Q: What is the target?

A: An XRE family transcriptional regulator from Actinomycetota, possibly just one domain of it.

Target sequence: MPVLTPSAAHRLEIDAASMSIREIATYLQDTVGQRVSAAIAGLADAKQMRRSTREDGPQPHATTDRRLREGYKVVRMLVDAYDDETAKAWLFGTNTRLDDQAPIEVLGAATETADFTMVIQAARQVATFQA

Q: The binder is an 86-residue minibinder. Where does it sit?

Starting design: MKEKFKKKLRKFGKFQLVFIKALIKKNKDVSPEDFVEKLREFGKKDLSKIYEDIAELIAELADEDADDEEVLEVFLEILDELIDEQ

Predicted starting complex, target first:
Amino acid sequence: MPVLTPSAAHRLEIDAASMSIREIATYLQDTVGQRVSAAIAGLADAKQMRRSTREDGPQPHATTDRRLREGYKVVRMLVDAYDDETAKAWLFGTNTRLDDQAPIEVLGAATETADFTMVIQAARQVATFQA
Amino acid sequence: MKEKFKKKLRKFGKFQLVFIKALIKKNKDVSPEDFVEKLREFGKKDLSKIYEDIAELIAELADEDADDEEVLEVFLEILDELIDEQ
């Protein structure tokens, strides 16, 4: 059973930074589905998710890229601690630590490092519940 | 007995209840008393009322149920019934 250790947390940061956005998007779509992945990215629907990643060479806008990479860290952390169904439940549940917003709402609207840090720390807390 | 606890739990959303269910399942080898204390401490750290509320409901169920080893199983049954109603 995986436990979020300091070295596992560091590996997660490295992976989120070094993986291609196509790899990130594929993981998210395969794990939580296209609609949830689009919501994490702050996109209106799944078609916009595909359009954002289809262009030859061009990367998505920086904010969309950041939301996907931060969302990857959240989803992977929770799936590793629990499973994909539990990670989805957490993403949609209102969370007092996030001012009674659902984590997916915060991710999809995030623009600043502080926004992302709040969600990452909330996810880290529940991922380490066992410890 | 179950309806009392379901009534108190209705203030939480379906997704929150699904997550609490997963937490309990991951801790099924822990005594109800130890799990309650774990939830209380986590609620203080996470600054979230749901974990403290759930801890107190499990403690209340433990006081009313003479069979300690089934307290968490009964609580899971209550959660399942409530989740299925939503």

A: Against a largely hydrophobic helical surface including target Tyr82, Thr86, Ala89, Trp90, Phe92 and Val126, and neighbouring loops bearing Gly93, Thr94, Phe129 and Ala131. All structures and binding effects are computed, not measured, and may be mistaken.

Q: In the binder, Leu23 touches target Tyr82 and Phe129, and Phe42 touches target Gln125, Val126 and Phe129. How does p.Leu23Ile+p.Phe42Tyr compare with the start?

A: It is predicted to roughly match it, so the start stays. Ile23 loses target Tyr82 and Tyr42 loses Val126, but new hydrogen bonds from binder Lys26 and Asn27 to the target backbone may compensate.

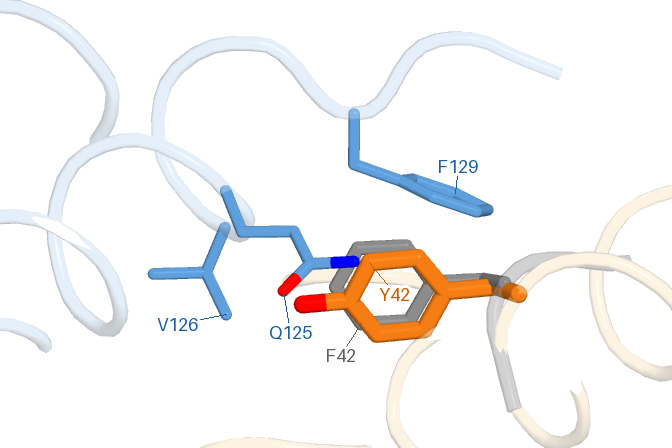
Substitution p.Phe42Tyr by Gln125, Val126 and Phe129, with the old side chain gray, the new orange and target residues blue. Throughout, dashed lines are the polar contacts of just the one model drawn; the discussion ignores those that don't recur across predictions.

Q: Phe15 rests on target Ala89 and Phe92, while Asp46 grazes Arg97 and Gln125. Does p.Phe15Tyr+p.Asp46Glu favour complex formation?

A: The prediction is little changed, and neither is kept. Tyr15 preserves the ring's contacts. The longer Glu46 forms a salt bridge with target Arg97, perhaps offset by binder Gln16 losing its hydrogen bond.

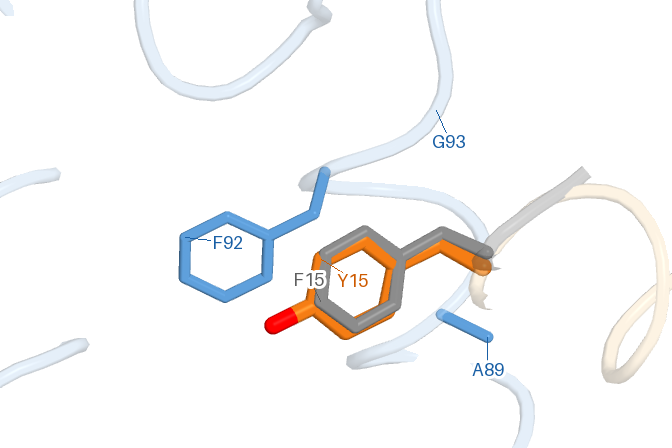
Substitution p.Phe15Tyr by target Ala89, Phe92 and Gly93.

Q: Phe19 lies against target Tyr82, Thr86, Trp90 and Val126, and Ala22 against Thr86. Does p.Phe19Asn+p.Ala22Ser retain less affinity?

A: Yes, less is predicted, with no reliable placement on the target. Small polar groups probably cannot replace a ring in this hydrophobic patch, though either substitution could contribute.

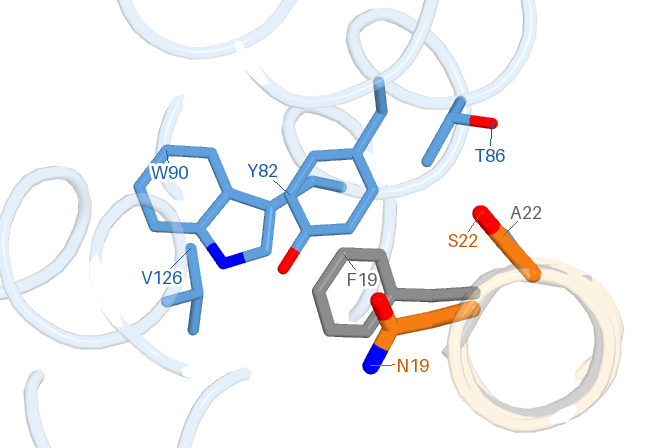
Substitutions p.Phe19Asn+p.Ala22Ser, overlaid on the earlier pose, by target Tyr82, Thr86, Trp90 and Val126.

Q: Gln16 touches target Gly93 and hydrogen-bonds to the Thr94 backbone; Asp46 skims Arg97 and Gln125. What should p.Gln16Asn+p.Asp46Thr do to binding?

A: Strengthen it greatly, by prediction, making this the best design so far. Asn16 keeps both contacts, Thr46 settles against target Gln125, and binder Asn27 reaches Phe129. A shorter, less flexible amide and an uncharged threonine may fit more readily, but their shares are unknown.

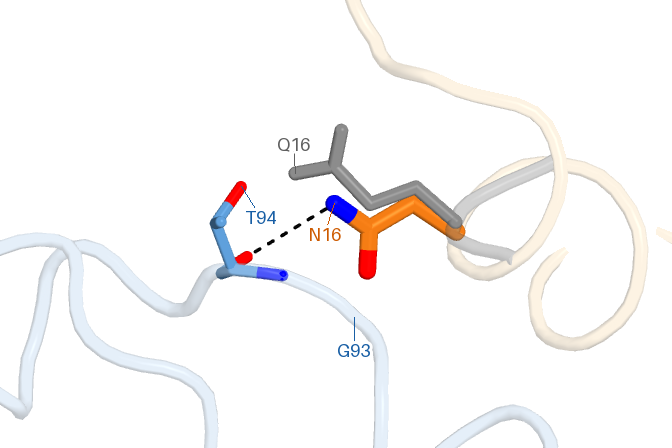
Substitution p.Gln16Asn by target Gly93 and Thr94.

Q: Phe15 covers target Ala89 and Phe92, and Phe42 covers Gln125, Val126 and Phe129. How does p.Phe15Leu+p.Phe42Met fare?

A: It is predicted to fall far below the best design so far. Both replacements keep their partners, while binder Lys26 switches its hydrogen bond from target Ala81 to Ala127. Flat rings may fill these surfaces better than aliphatic chains.

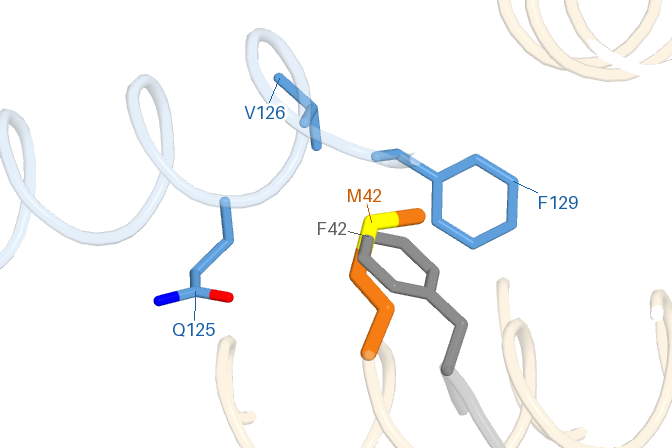
Substitution p.Phe42Met by target Gln125, Val126 and Phe129.

Q: Lys26 touches target Tyr82 and hydrogen-bonds to Gln130 and the Ala81 backbone. Lys38 touches target Phe129 and hydrogen-bonds to its backbone and Gln130's. Is association favoured by p.Lys26Gln+p.Lys38Phe?

A: It is strongly disfavoured in the prediction, and the pose is uncertain. Lysine's reach to backbone oxygens may matter: glutamine is shorter, and a phenyl ring cannot donate those bonds.

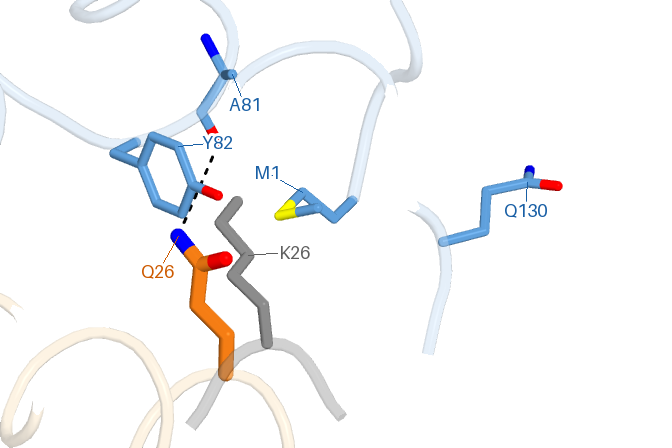
Substitution p.Lys26Gln by target Met1, Ala81, Tyr82 and Gln130.

Q: Lys2 and Asp29, in binder loops, have no lasting target contact. Does p.Lys2Ser+p.Asp29Glu lower affinity?

A: No, predicted affinity is much higher, and this becomes the best design so far. Neither new residue engages the target. Binder Phe35 gains target Ala131, but the contacts hardly explain so large a gain.

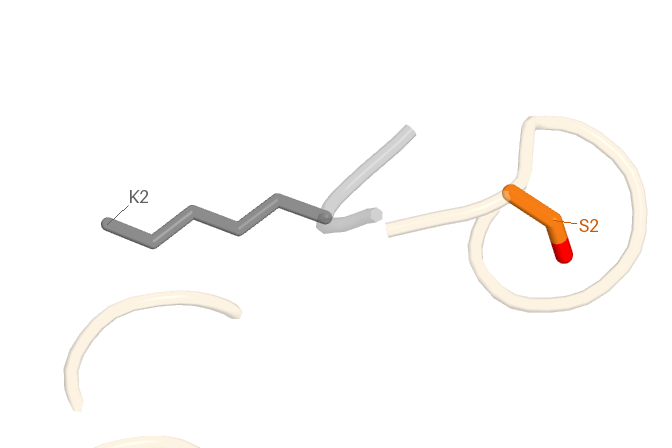
Substitution p.Lys2Ser, with the old binder overlaid on the new pose and no target residue close enough to draw.

Q: Val18 meets target Ala89, and Phe42 spans Gln125, Val126 and Phe129. What would you expect from p.Val18Leu+p.Phe42Thr?

A: Weaker predicted binding. Leu18 only brushes target Ala89, and Thr42 holds only Phe129. Threonine is probably too small to span the patch, and new contacts elsewhere apparently fail to compensate.

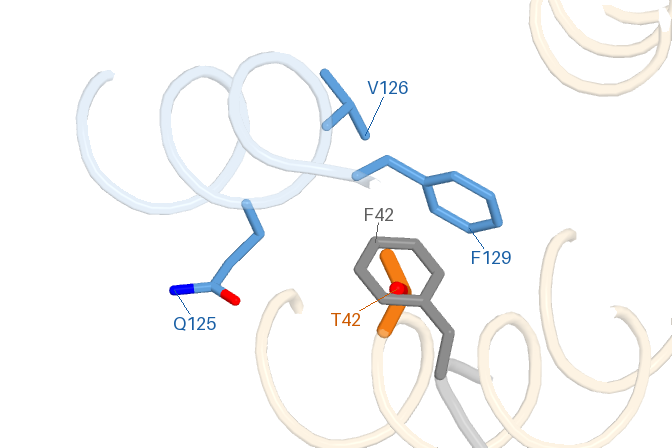
Substitution p.Phe42Thr by target Gln125, Val126 and Phe129.

Q: Asn27 touches target Phe129 and Ala131, hydrogen-bonding to the latter's backbone; Lys49 grazes Thr96. How does p.Asn27Ile+p.Lys49His compare?

A: It is predicted to underperform. His49 has no stable contact, and binder Phe35 loses its partners. Ile27 keeps only target Phe129; its side chain cannot hydrogen-bond, a plausible cost.

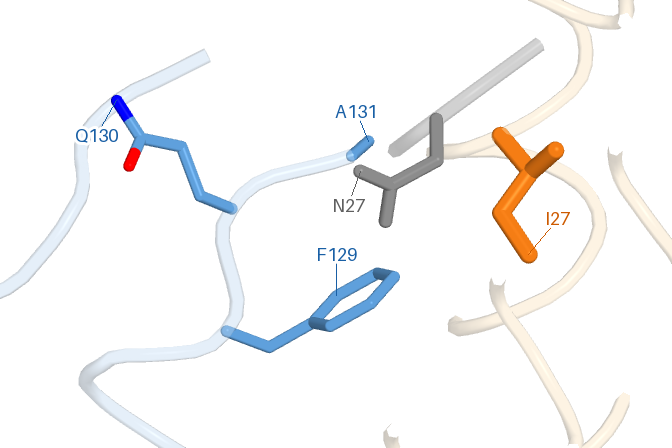
Substitution p.Asn27Ile by target Phe129, Gln130 and Ala131.

Q: Phe19 sits among target Tyr82, Thr86, Trp90 and Val126, and Phe35 touches Phe129 and Ala131. Does p.Phe19Glu+p.Phe35Leu favour the complex?

A: The prediction strongly disfavours it and gives no dependable pose. Burying glutamate's charge in a hydrophobic patch is the likelier problem.

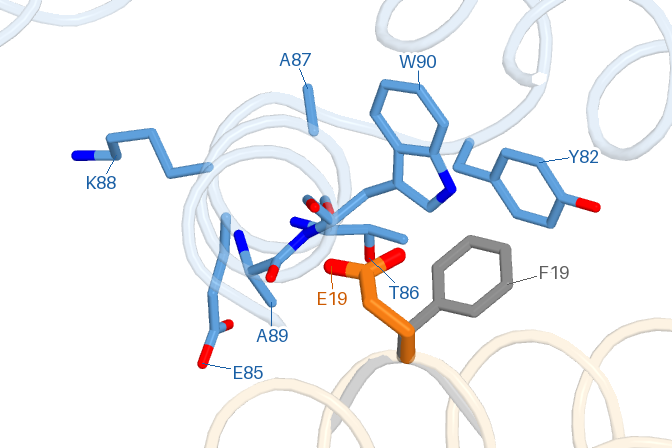
Substitution p.Phe19Glu, overlaid on the earlier pose, near target Tyr82, Thr86, Ala89 and Trp90.

Q: Phe19 has those same partners, and Lys38 now touches target Ala131. Does p.Phe19Asp+p.Lys38Arg retain less affinity?

A: Yes, far less is predicted, again without a trustworthy pose. Arginine preserves the charge at 38, so suspicion falls on position 19, where every polar replacement accompanies a loss.

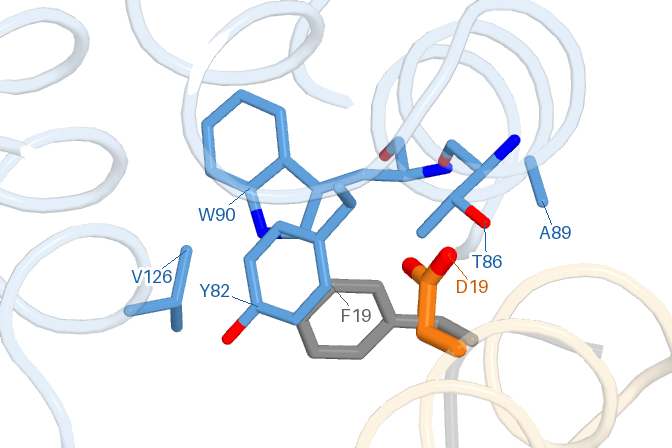
Substitution p.Phe19Asp, overlaid on the earlier pose, by target Tyr82, Thr86, Ala89, Trp90 and Val126.

Q: Ala22 contacts target Thr86, and Phe35 contacts Phe129 and Ala131. What should p.Ala22Gly+p.Phe35Leu do?

A: Strengthen predicted binding; it is now the best design so far. Gly22 skims target Tyr82 and Thr86, Leu35 keeps Phe129, and binder Val18 gains Glu85. Removing a methyl may let the helix settle closer, though neither substitution is isolated. Leucine is tolerable at 35, which points to Glu19 in the earlier pairing.

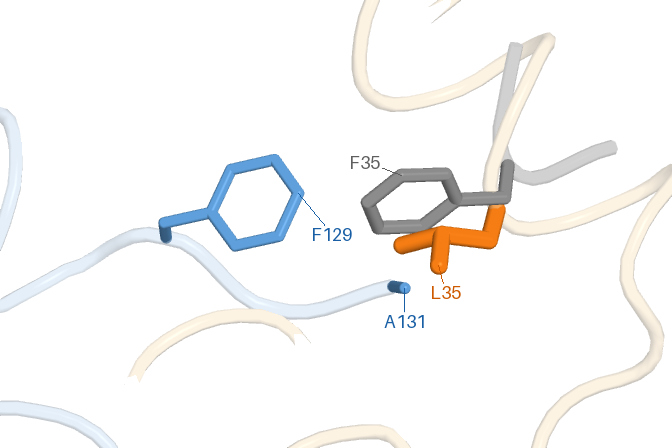
Substitution p.Phe35Leu by target Phe129 and Ala131.

Q: Leu23 bridges target Tyr82 and Phe129, and Ser48 brushes Thr96. How does p.Leu23Ile+p.Ser48Ala fare?

A: It is predicted to underperform. Both positions keep their contacts, but binder Phe19 loses target Tyr82. Isoleucine branches nearer the backbone and may disturb the neighbouring ring.

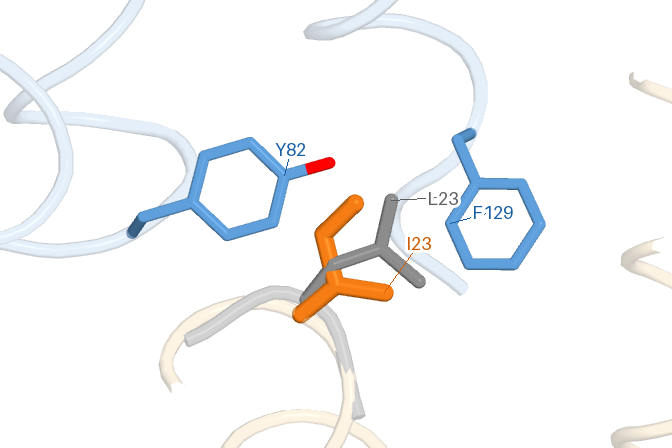
Substitution p.Leu23Ile by target Tyr82 and Phe129.

Q: Neither Lys49 nor Glu69 holds a target contact. Is association favoured by p.Lys49Arg+p.Glu69Lys?

A: It is essentially unaffected in the prediction, and neither is kept. Both remain off the interface, probably why even a charge reversal matters little.

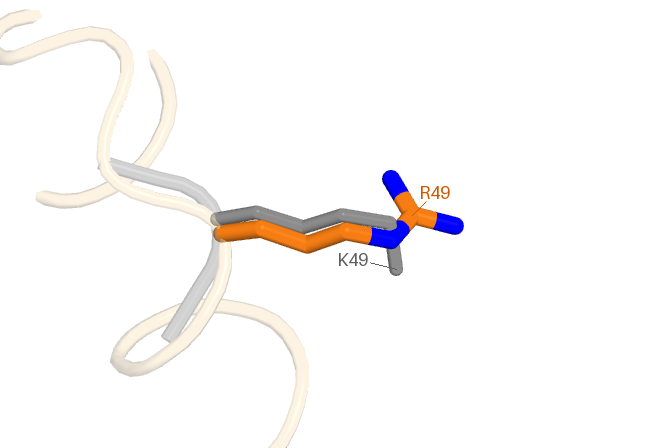
Substitution p.Lys49Arg, with no target residue close enough to draw.

Q: Phe15 rests on target Ala89 and Phe92, and Ser48 grazes Thr96. Does p.Phe15Tyr+p.Ser48Glu lower affinity?

A: Yes, predicted affinity drops sharply and the placement is unreliable. Tyr15 is tolerated in its earlier pairing, so the bulkier, charged Glu48 is suspect, although the rest of the binder also differs.

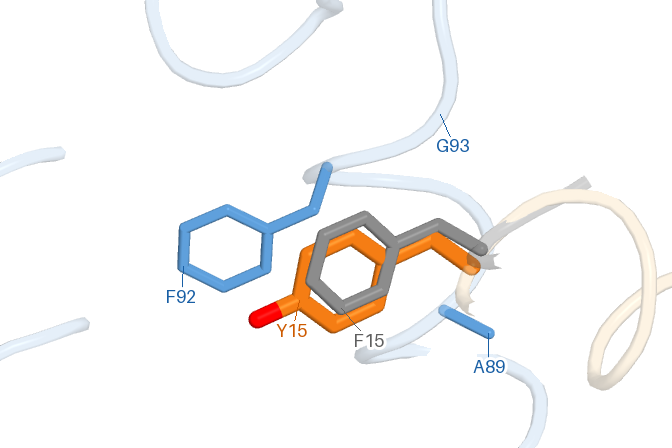
Substitution p.Phe15Tyr by target Ala89, Phe92 and Gly93.

Q: Leu23 touches target Tyr82 and Phe129, and Leu47 skims Thr96. What do you expect of p.Leu23Ile+p.Leu47Gly?

A: Weaker predicted binding. Their contacts persist, but binder Phe19 again loses target Tyr82. That implicates Ile23 in this setting, despite its neutral pairing in the starting design; Gly47 may also loosen its loop.

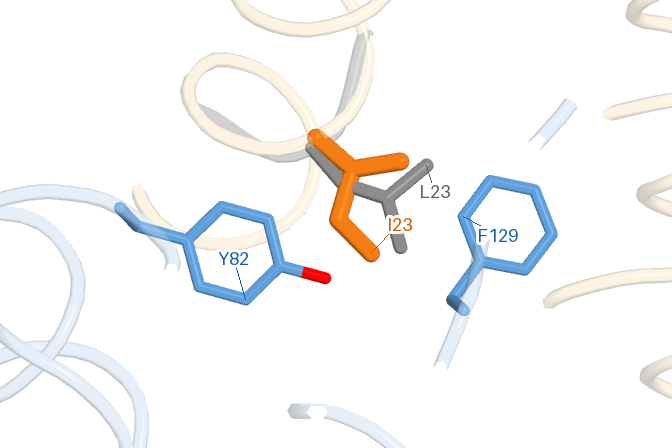
Substitution p.Leu23Ile by target Tyr82 and Phe129.

Q: Asn27 touches target Phe129 and hydrogen-bonds to Ala131, while Lys49 has no regular partner. How does p.Asn27His+p.Lys49Arg compare?

A: It is predicted to match the best design so far, and is not kept. Arg49 stays unengaged. His27 adds target Gln130 and, unlike isoleucine, preserves the backbone hydrogen bond, which may be what counts.

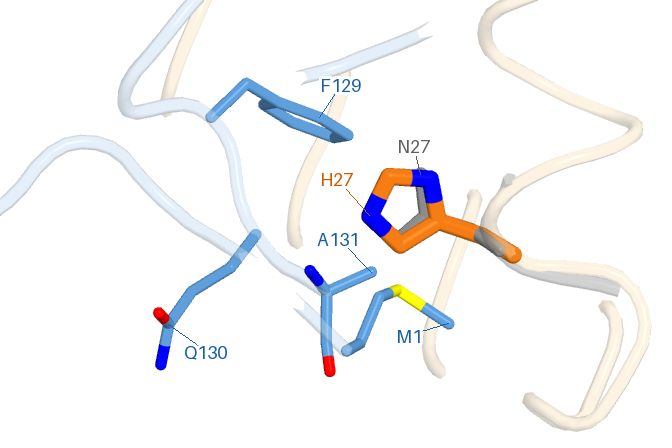
Substitution p.Asn27His by target Met1, Phe129, Gln130 and Ala131.

Q: Which design is best overall?

A: The one carrying p.Lys2Ser+p.Gln16Asn+p.Ala22Gly+p.Asp29Glu+p.Phe35Leu+p.Asp46Thr. It is predicted to bind far better than the start, with a confidently modelled interface.

Final design: MSEKFKKKLRKFGKFNLVFIKGLIKKNKEVSPEDLVEKLREFGKKTLSKIYEDIAELIAELADEDADDEEVLEVFLEILDELIDEQ

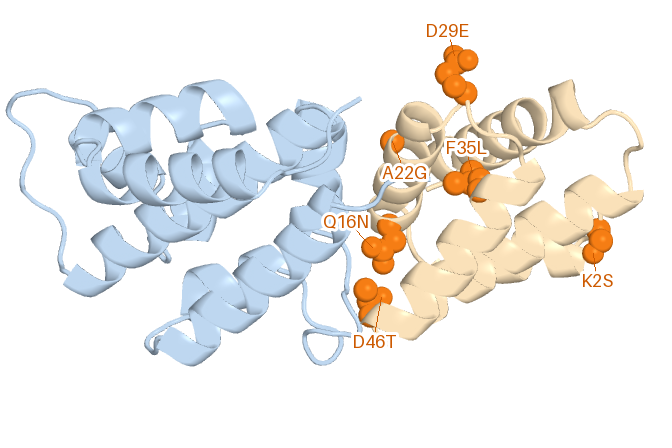
The final complex, target pale blue and binder pale orange, with side chains that differ from the start as orange spheres.

Q: What does this target want from a binder?

A: The predictions favour a hydrophobic core: binder Phe19 against target Tyr82 and Trp90, with rings at 15 over Ala89 and Phe92 and at 42 over Gln125 and Phe129. Binder leucines at 23, 35 and 39 gather around target Phe129, with Lys38 alongside. Around this core, they favour hydrogen bonds to the target backbone from binder Asn16, Lys26 and asparagine or histidine at 27, plus compact residues at 18, 22 and 46.

They argue most consistently against polar or charged residues at 19. Since substitutions come in pairs, the other cautions are less certain: avoid non-aromatic residues at 15 and 42, isoleucine at 23 or 27, glutamate at 48, and replacing both interface lysines, 26 and 38, together.